User: The target is profilin from Trichocomaceae: MSWDGYLSQHIVGSGLVDQAILIDQSGQSVWGKASDVELTPEEMNKIAFAFNDPTAAQESGITVGGKKYFFGWIDEPADKIPVLFCAMGKEGIIAAKCTSSILVSHFPDTVPANRAVTLITQQAKYLIDNNL
The starting binder is this nanobody: EVQLVESGGGLVQTGGSLRLSCTASGSISIFKTMGWYRQVPGTQYELVAGIFSSGRTFYEDSVKGRFTISRDNAKNTLYLQMNSLKPEDTGMYYCAGWRRRDYSSSWGQGTQVTVSS

This is the structural model for those sequences.
Amino acid sequence: MSWDGYLSQHIVGSGLVDQAILIDQSGQSVWGKASDVELTPEEMNKIAFAFNDPTAAQESGITVGGKKYFFGWIDEPADKIPVLFCAMGKEGIIAAKCTSSILVSHFPDTVPANRAVTLITQQAKYLIDNNL
Amino acid sequence: EVQLVESGGGLVQTGGSLRLSCTASGSISIFKTMGWYRQVPGTQYELVAGIFSSGRTFYEDSVKGRFTISRDNAKNTLYLQMNSLKPEDTGMYYCAGWRRRDYSSSWGQGTQVTVSS
């Protein structure tokens, strides 16, 4: 199964997020996507760096596909997996830091954020268990 | 459940000032982040300003230098001081807060700000 196939079937296919993009953990390349939205190199780098130091994200937000989201926090909802939560109204961005990758997703305003966070954390655990 | 109620909106001329208040029915310390959003009907919400529990603030570029977000935990109130208002600032302004514990949010019903030329 391709990365695009995995993201489409298991992540976007859940109905809890409507976009998913898998990038390397340093924010330099895209491994796959289930999304019409492109991440620029600058956007990828800023997402990856926020896990090291969230100061810039706190001051200027996180941008995905040219759309700016308010930085909420980085937390570890389960299994010590770092999860970035950003919001624009009732929609937002959830990113999880895996071993070699970062799973980036967008949840729509029709989905409770905690359900999307649970899905993304579960998928991040799957990736981590496979050293990804 | 903490309810949020906005007030302080109104009609003001270009160059004028308004101060918005967002009063909570309980402690605002439960929110890791709080912010002000605005919307012209039929458009997407625009984040205007945010404040974190640490006291750090965020401003959309179009309002930097003109708007100031602040909060008073003792009064359970979030503020937005809006100076040098422009017609582009017209919209419905909403206060919101997010709880880190369960990712839940609270939103107000909004207060209208109308800036005339």
How does it sit?

Model: Every structure and binding effect here is a computational prediction, with no laboratory measurement behind it. Numbering is sequential along each chain.

The nanobody lies across strands carrying the target's F70, W73 and F85. Its CDR1 residues T33 and K32 cover target F70, G72 and W73. In CDR2, F52 and F58 also meet F70, while R56 forms a salt bridge with target E59. In CDR3, W98 and Y103 rest against target W73 and F85, and R100 pairs with target D75. Framework residues Y37, L47 and W107 reach the target's M88 to K90.

User: What does I51A do to the binder?

Model: Predicted binding is essentially unchanged. Either side chain only grazes target F70, so shortening it removes little from the interface. The starting design remains the running best.

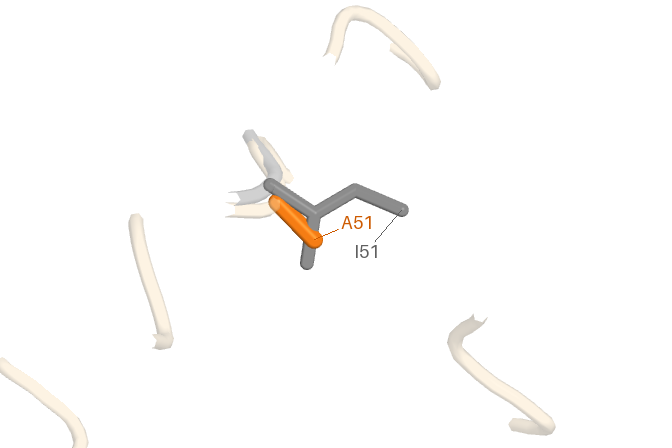
Binder edit I51A, in the close-up colours of gray for old side chains, orange for new and blue for target residues, though none is near enough to draw here. Only one of the repeated predictions is pictured each time, with dashes for its possible hydrogen bonds; the text counts only contacts that most of the models share.

User: And D102N?

Model: The modelled interaction is about as strong as before, and the edit is not kept. Charged or neutral, this residue only brushes target N114. Binder W98 gains contact with target A113 and binder Y103 hydrogen-bonds to target D75, without evident benefit.

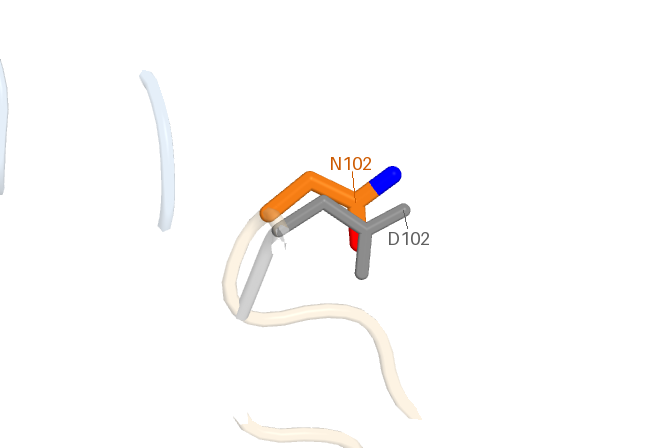
Binder edit D102N, with no target residue close enough to show.

User: What about T33K with F52H?

Model: This variant is predicted to destabilize the complex greatly and is dropped. K33 keeps threonine's contacts and adds a hydrogen bond to the backbone of target F71, but H52 loses phenylalanine's hold on target Q58, F70 and F71. Two more polar side chains may suit this aromatic patch poorly, though their effects cannot be separated.

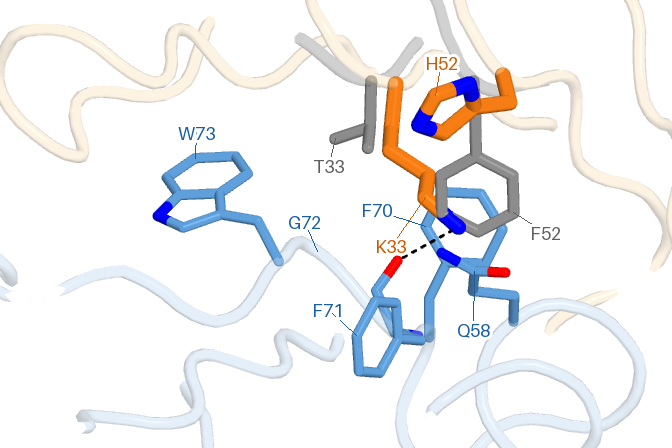
T33K and F52H beside target Q58, F70, F71, G72 and W73.

User: How do T33I and F58Y fare together?

Model: They are predicted to improve binding, and this variant becomes the running best. I33 retains target F70 and G72 and also reaches W73. Y58 keeps target S60, K68 and F70 but leaves E59, while binder R100 gains a hydrogen bond to the backbone of target I74. Hydrophobic isoleucine plausibly suits the flanking rings, but either edit could be responsible.

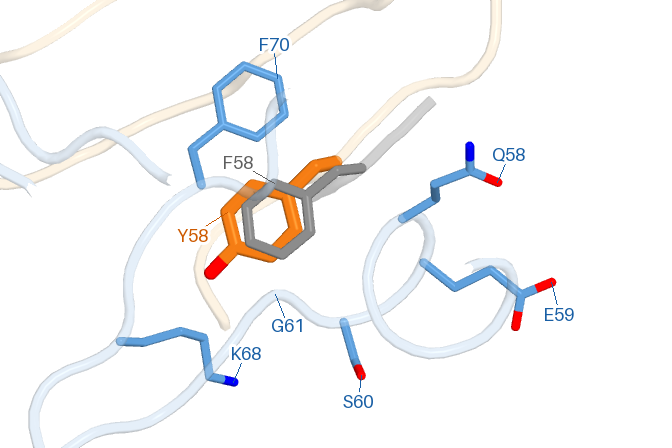
F58Y with target Q58, E59, S60, G61, K68 and F70.

User: What happens with W98R?

Model: Predicted binding stays about level, so the running best stands. Arginine keeps tryptophan's contacts with target W73 and F85 but loses A87. Both it and binder Y37 now hydrogen-bond to the backbone of target G89. Lost contacts may offset this, including binder Q44 with target K67 and binder L47 with target M88.

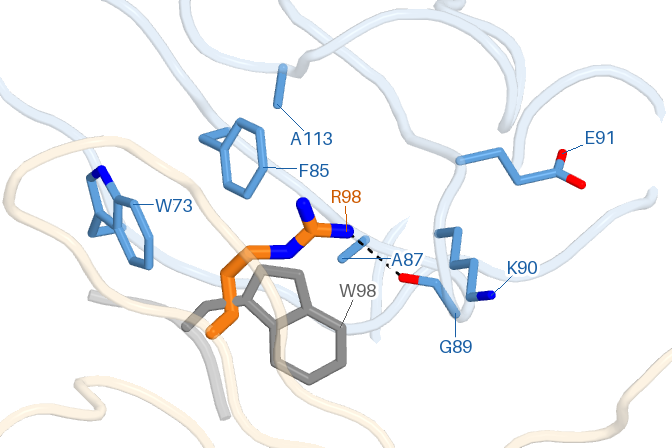
W98R among target W73, F85, A87 and G89.

User: And G50A with R56Q?

Model: The modelled interaction gets much weaker, and neither edit is kept. Q56 still meets target Q58 but loses the salt bridge to E59. Binder G50 skims target F70, whereas A50 has no stable contact, and binder F52 and Y58 both leave that ring. The added methyl may disturb the fit around F70, but this pair cannot establish that.

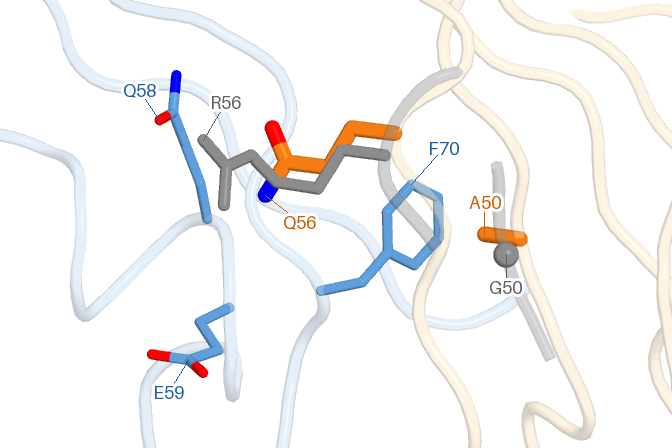
R56Q and G50A near target Q58, E59 and F70.

User: What does R56I do?

Model: It is predicted to stabilize the complex and joins the running best. Isoleucine stays against target Q58 without the E59 salt bridge, so that bridge appears dispensable. Binder F52 gains target G72, while binder Y58 loses target F70 and binder Q44 loses its bond to target K67. A compact, branched side chain may help the loop settle, though the contacts don't clearly explain the gain.

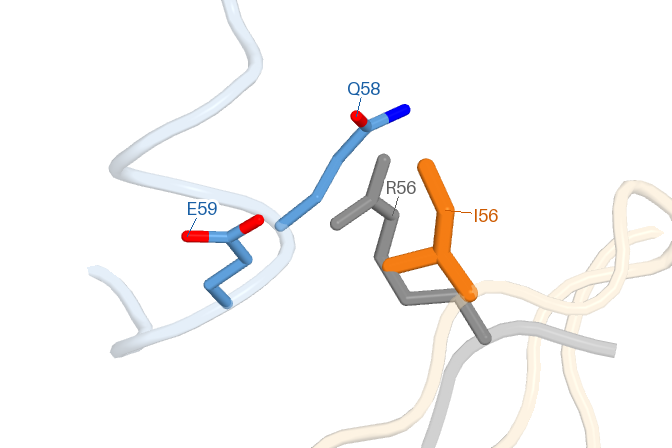
R56I next to target Q58 and E59.

User: How about F52Y?

Model: There is no appreciable change in predicted binding, and the edit is left out. Tyrosine adds a hydrogen bond to the backbone of target F71 but gives up F70 and G72. Binder I33 loses target G72 and W73, while binder L47 and Y58 gain contacts along target K68 to F70. These shifts seem to cancel.

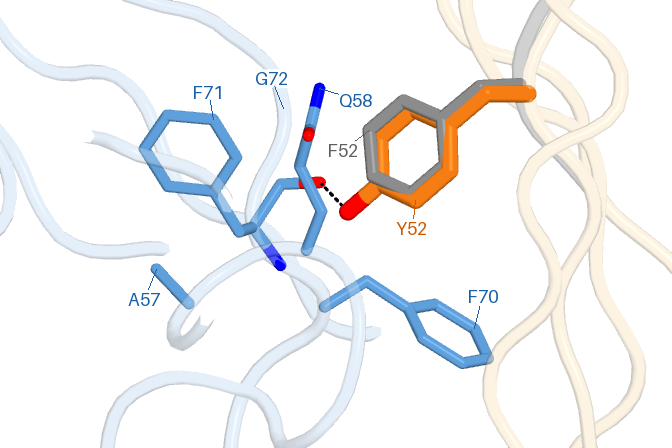
F52Y with target A57, Q58, F70, F71 and G72.

User: What comes of G35K with D102L?

Model: Predicted binding is sharply reduced, and the running best stays. The original residues only skirt the target, G35 at F70 and D102 at N114. The variant has no reliably modelled placement, so its contacts cannot be read. Lysine may not fit in glycine's space, although D102L could contribute.

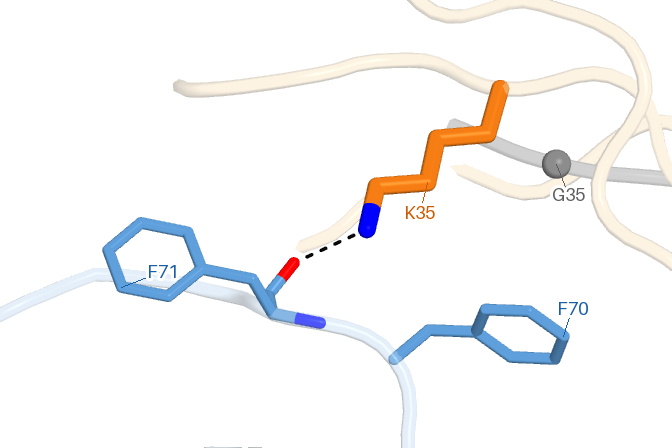
G35K near target F70 and F71.

User: And I56M with D102I?

Model: The pair is predicted to impair binding and is set aside. M56 meets target Q58 as isoleucine does, and I102 stays marginal at target N114. Binder F52 loses target G72, while binder Y58 gains target F70 and binder W98 gains target A113. These small shifts don't explain the decline or assign it to either edit.

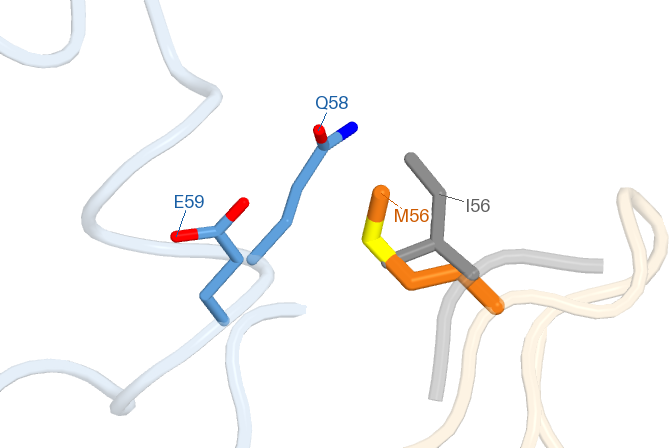
I56M beside target Q58 and E59.

User: What if F52Y and W98R are combined?

Model: The modelled interaction gets stronger, and both enter the running best. Y52 hydrogen-bonds to the backbone of target F71, this time keeping F70 and G72. R98 stays against target W73 and F85 and, like binder Y37, bonds to the backbone of target G89, giving up A87. Neither edit helps alone, though the lone W98R variant also lacks I56. Together they seem to add backbone bonds while preserving most of the packing.

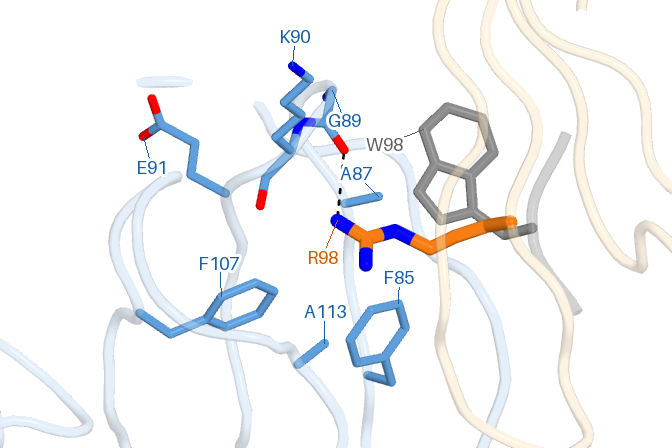
W98R with target F85, A87, G89, K90 and E91.

User: What about R99E with Y103S?

Model: Predicted binding is reduced, so the running best holds. Position 99 hardly reaches target W73 with either charge. Y103 spans target W73, F85, A113, N114 and V117, whereas serine keeps only F85 and A113. Binder R98 gains target A87, and binder Y52 loses target G72. Removing the broad ring is the likelier cause, though the charge reversal may matter.

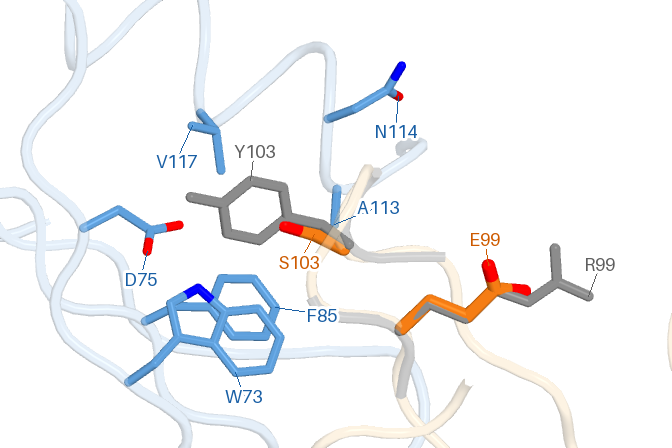
Y103S and R99E with target W73, F85, A113, N114 and V117.

User: How does G35W with Y103V fare?

Model: It is predicted to destabilize the complex severely and is discarded. No trustworthy bound arrangement emerges, so the new contacts are unknown. Tryptophan may crowd the space near target F70, and valine is probably too short to bridge target W73 and V117 as tyrosine does.

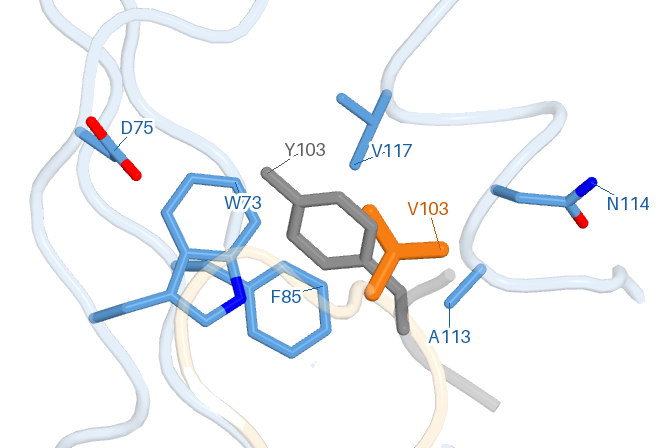
Y103V near target W73, F85, A113, N114 and V117.

User: And I51F?

Model: Predicted binding is much the same, and I51 stays. Phenylalanine, like isoleucine and alanine, only grazes target F70, suggesting that size here matters little to the interface.

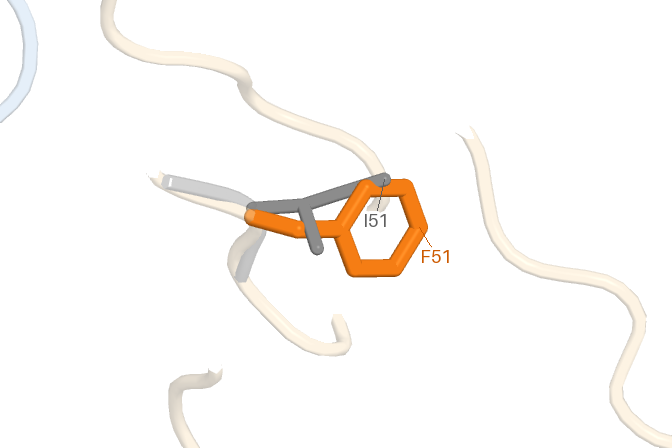
Binder edit I51F, with no target residue within drawing range.

User: What do Y58I and R100Y do?

Model: The modelled interaction gets weaker, so neither is carried forward. I58 adds target E59 and F70 to tyrosine's contact with S60. Y100 keeps target W73, but replaces arginine's salt bridge to D75 with a hydrogen bond and loses the bond to the I74 backbone. Binder Y103 also bonds to target D75, while binder I33 loses target W73. The lost charge pairing may outweigh the additions, but neither edit is isolated.

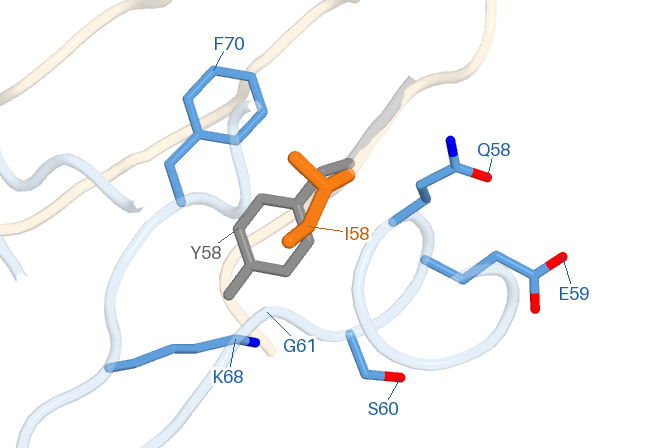
Y58I with target E59, S60, K68 and F70.

User: What does T57G do?

Model: It leaves predicted binding about where it is and is not adopted. Threonine's faint contact with target Q58 disappears, and binder Y58 picks up target G61 and F70. The threonine side chain apparently contributes little.

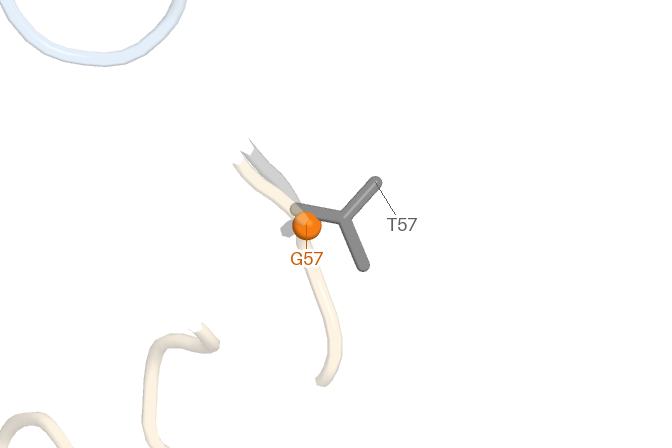
Binder edit T57G, with no target residue near enough to appear.

User: Which design is best overall?

Model: The one carrying T33I, F52Y, R56I, F58Y and W98R. Its predicted binding is greatly improved over the start, and its interface is modelled with confidence.
Its sequence is: EVQLVESGGGLVQTGGSLRLSCTASGSISIFKIMGWYRQVPGTQYELVAGIYSSGITYYEDSVKGRFTISRDNAKNTLYLQMNSLKPEDTGMYYCAGRRRRDYSSSWGQGTQVTVSS

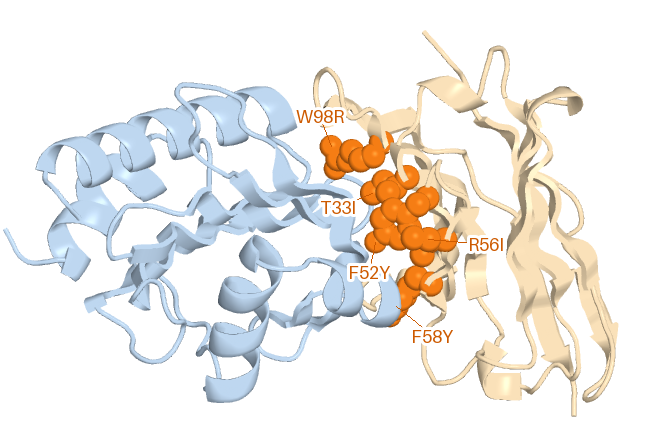
The whole final complex, with the target pale blue, the binder pale orange and side chains that differ from the start as orange spheres.

User: What does this target want from a binder?

Model: The predictions favor hydrophobic and aromatic cover over the target's F70, G72, W73 and F85, with hydrogen bonds to nearby backbone. On the binder, that means isoleucine at 33, a large ring at 103, and tyrosine at 52 together with arginine at 98, which bond to target F71 and G89. Arginine at 100 complements target D75, and binder K32, Y37, L47 and W107 complete the interface.

Isoleucine is favored over arginine at binder position 56, although its direct contact is not evident in the final model. Tyrosine at 58 rests on target S60, with its own contribution unresolved. The edits at 51 and 57, and asparagine at 102, make little predicted difference.

The predictions argue against enlarging binder G35 or G50, shrinking Y103, removing the charge at 100, or combining lysine at 33 with histidine at 52. Each warning comes from paired edits, so the individual costs remain uncertain.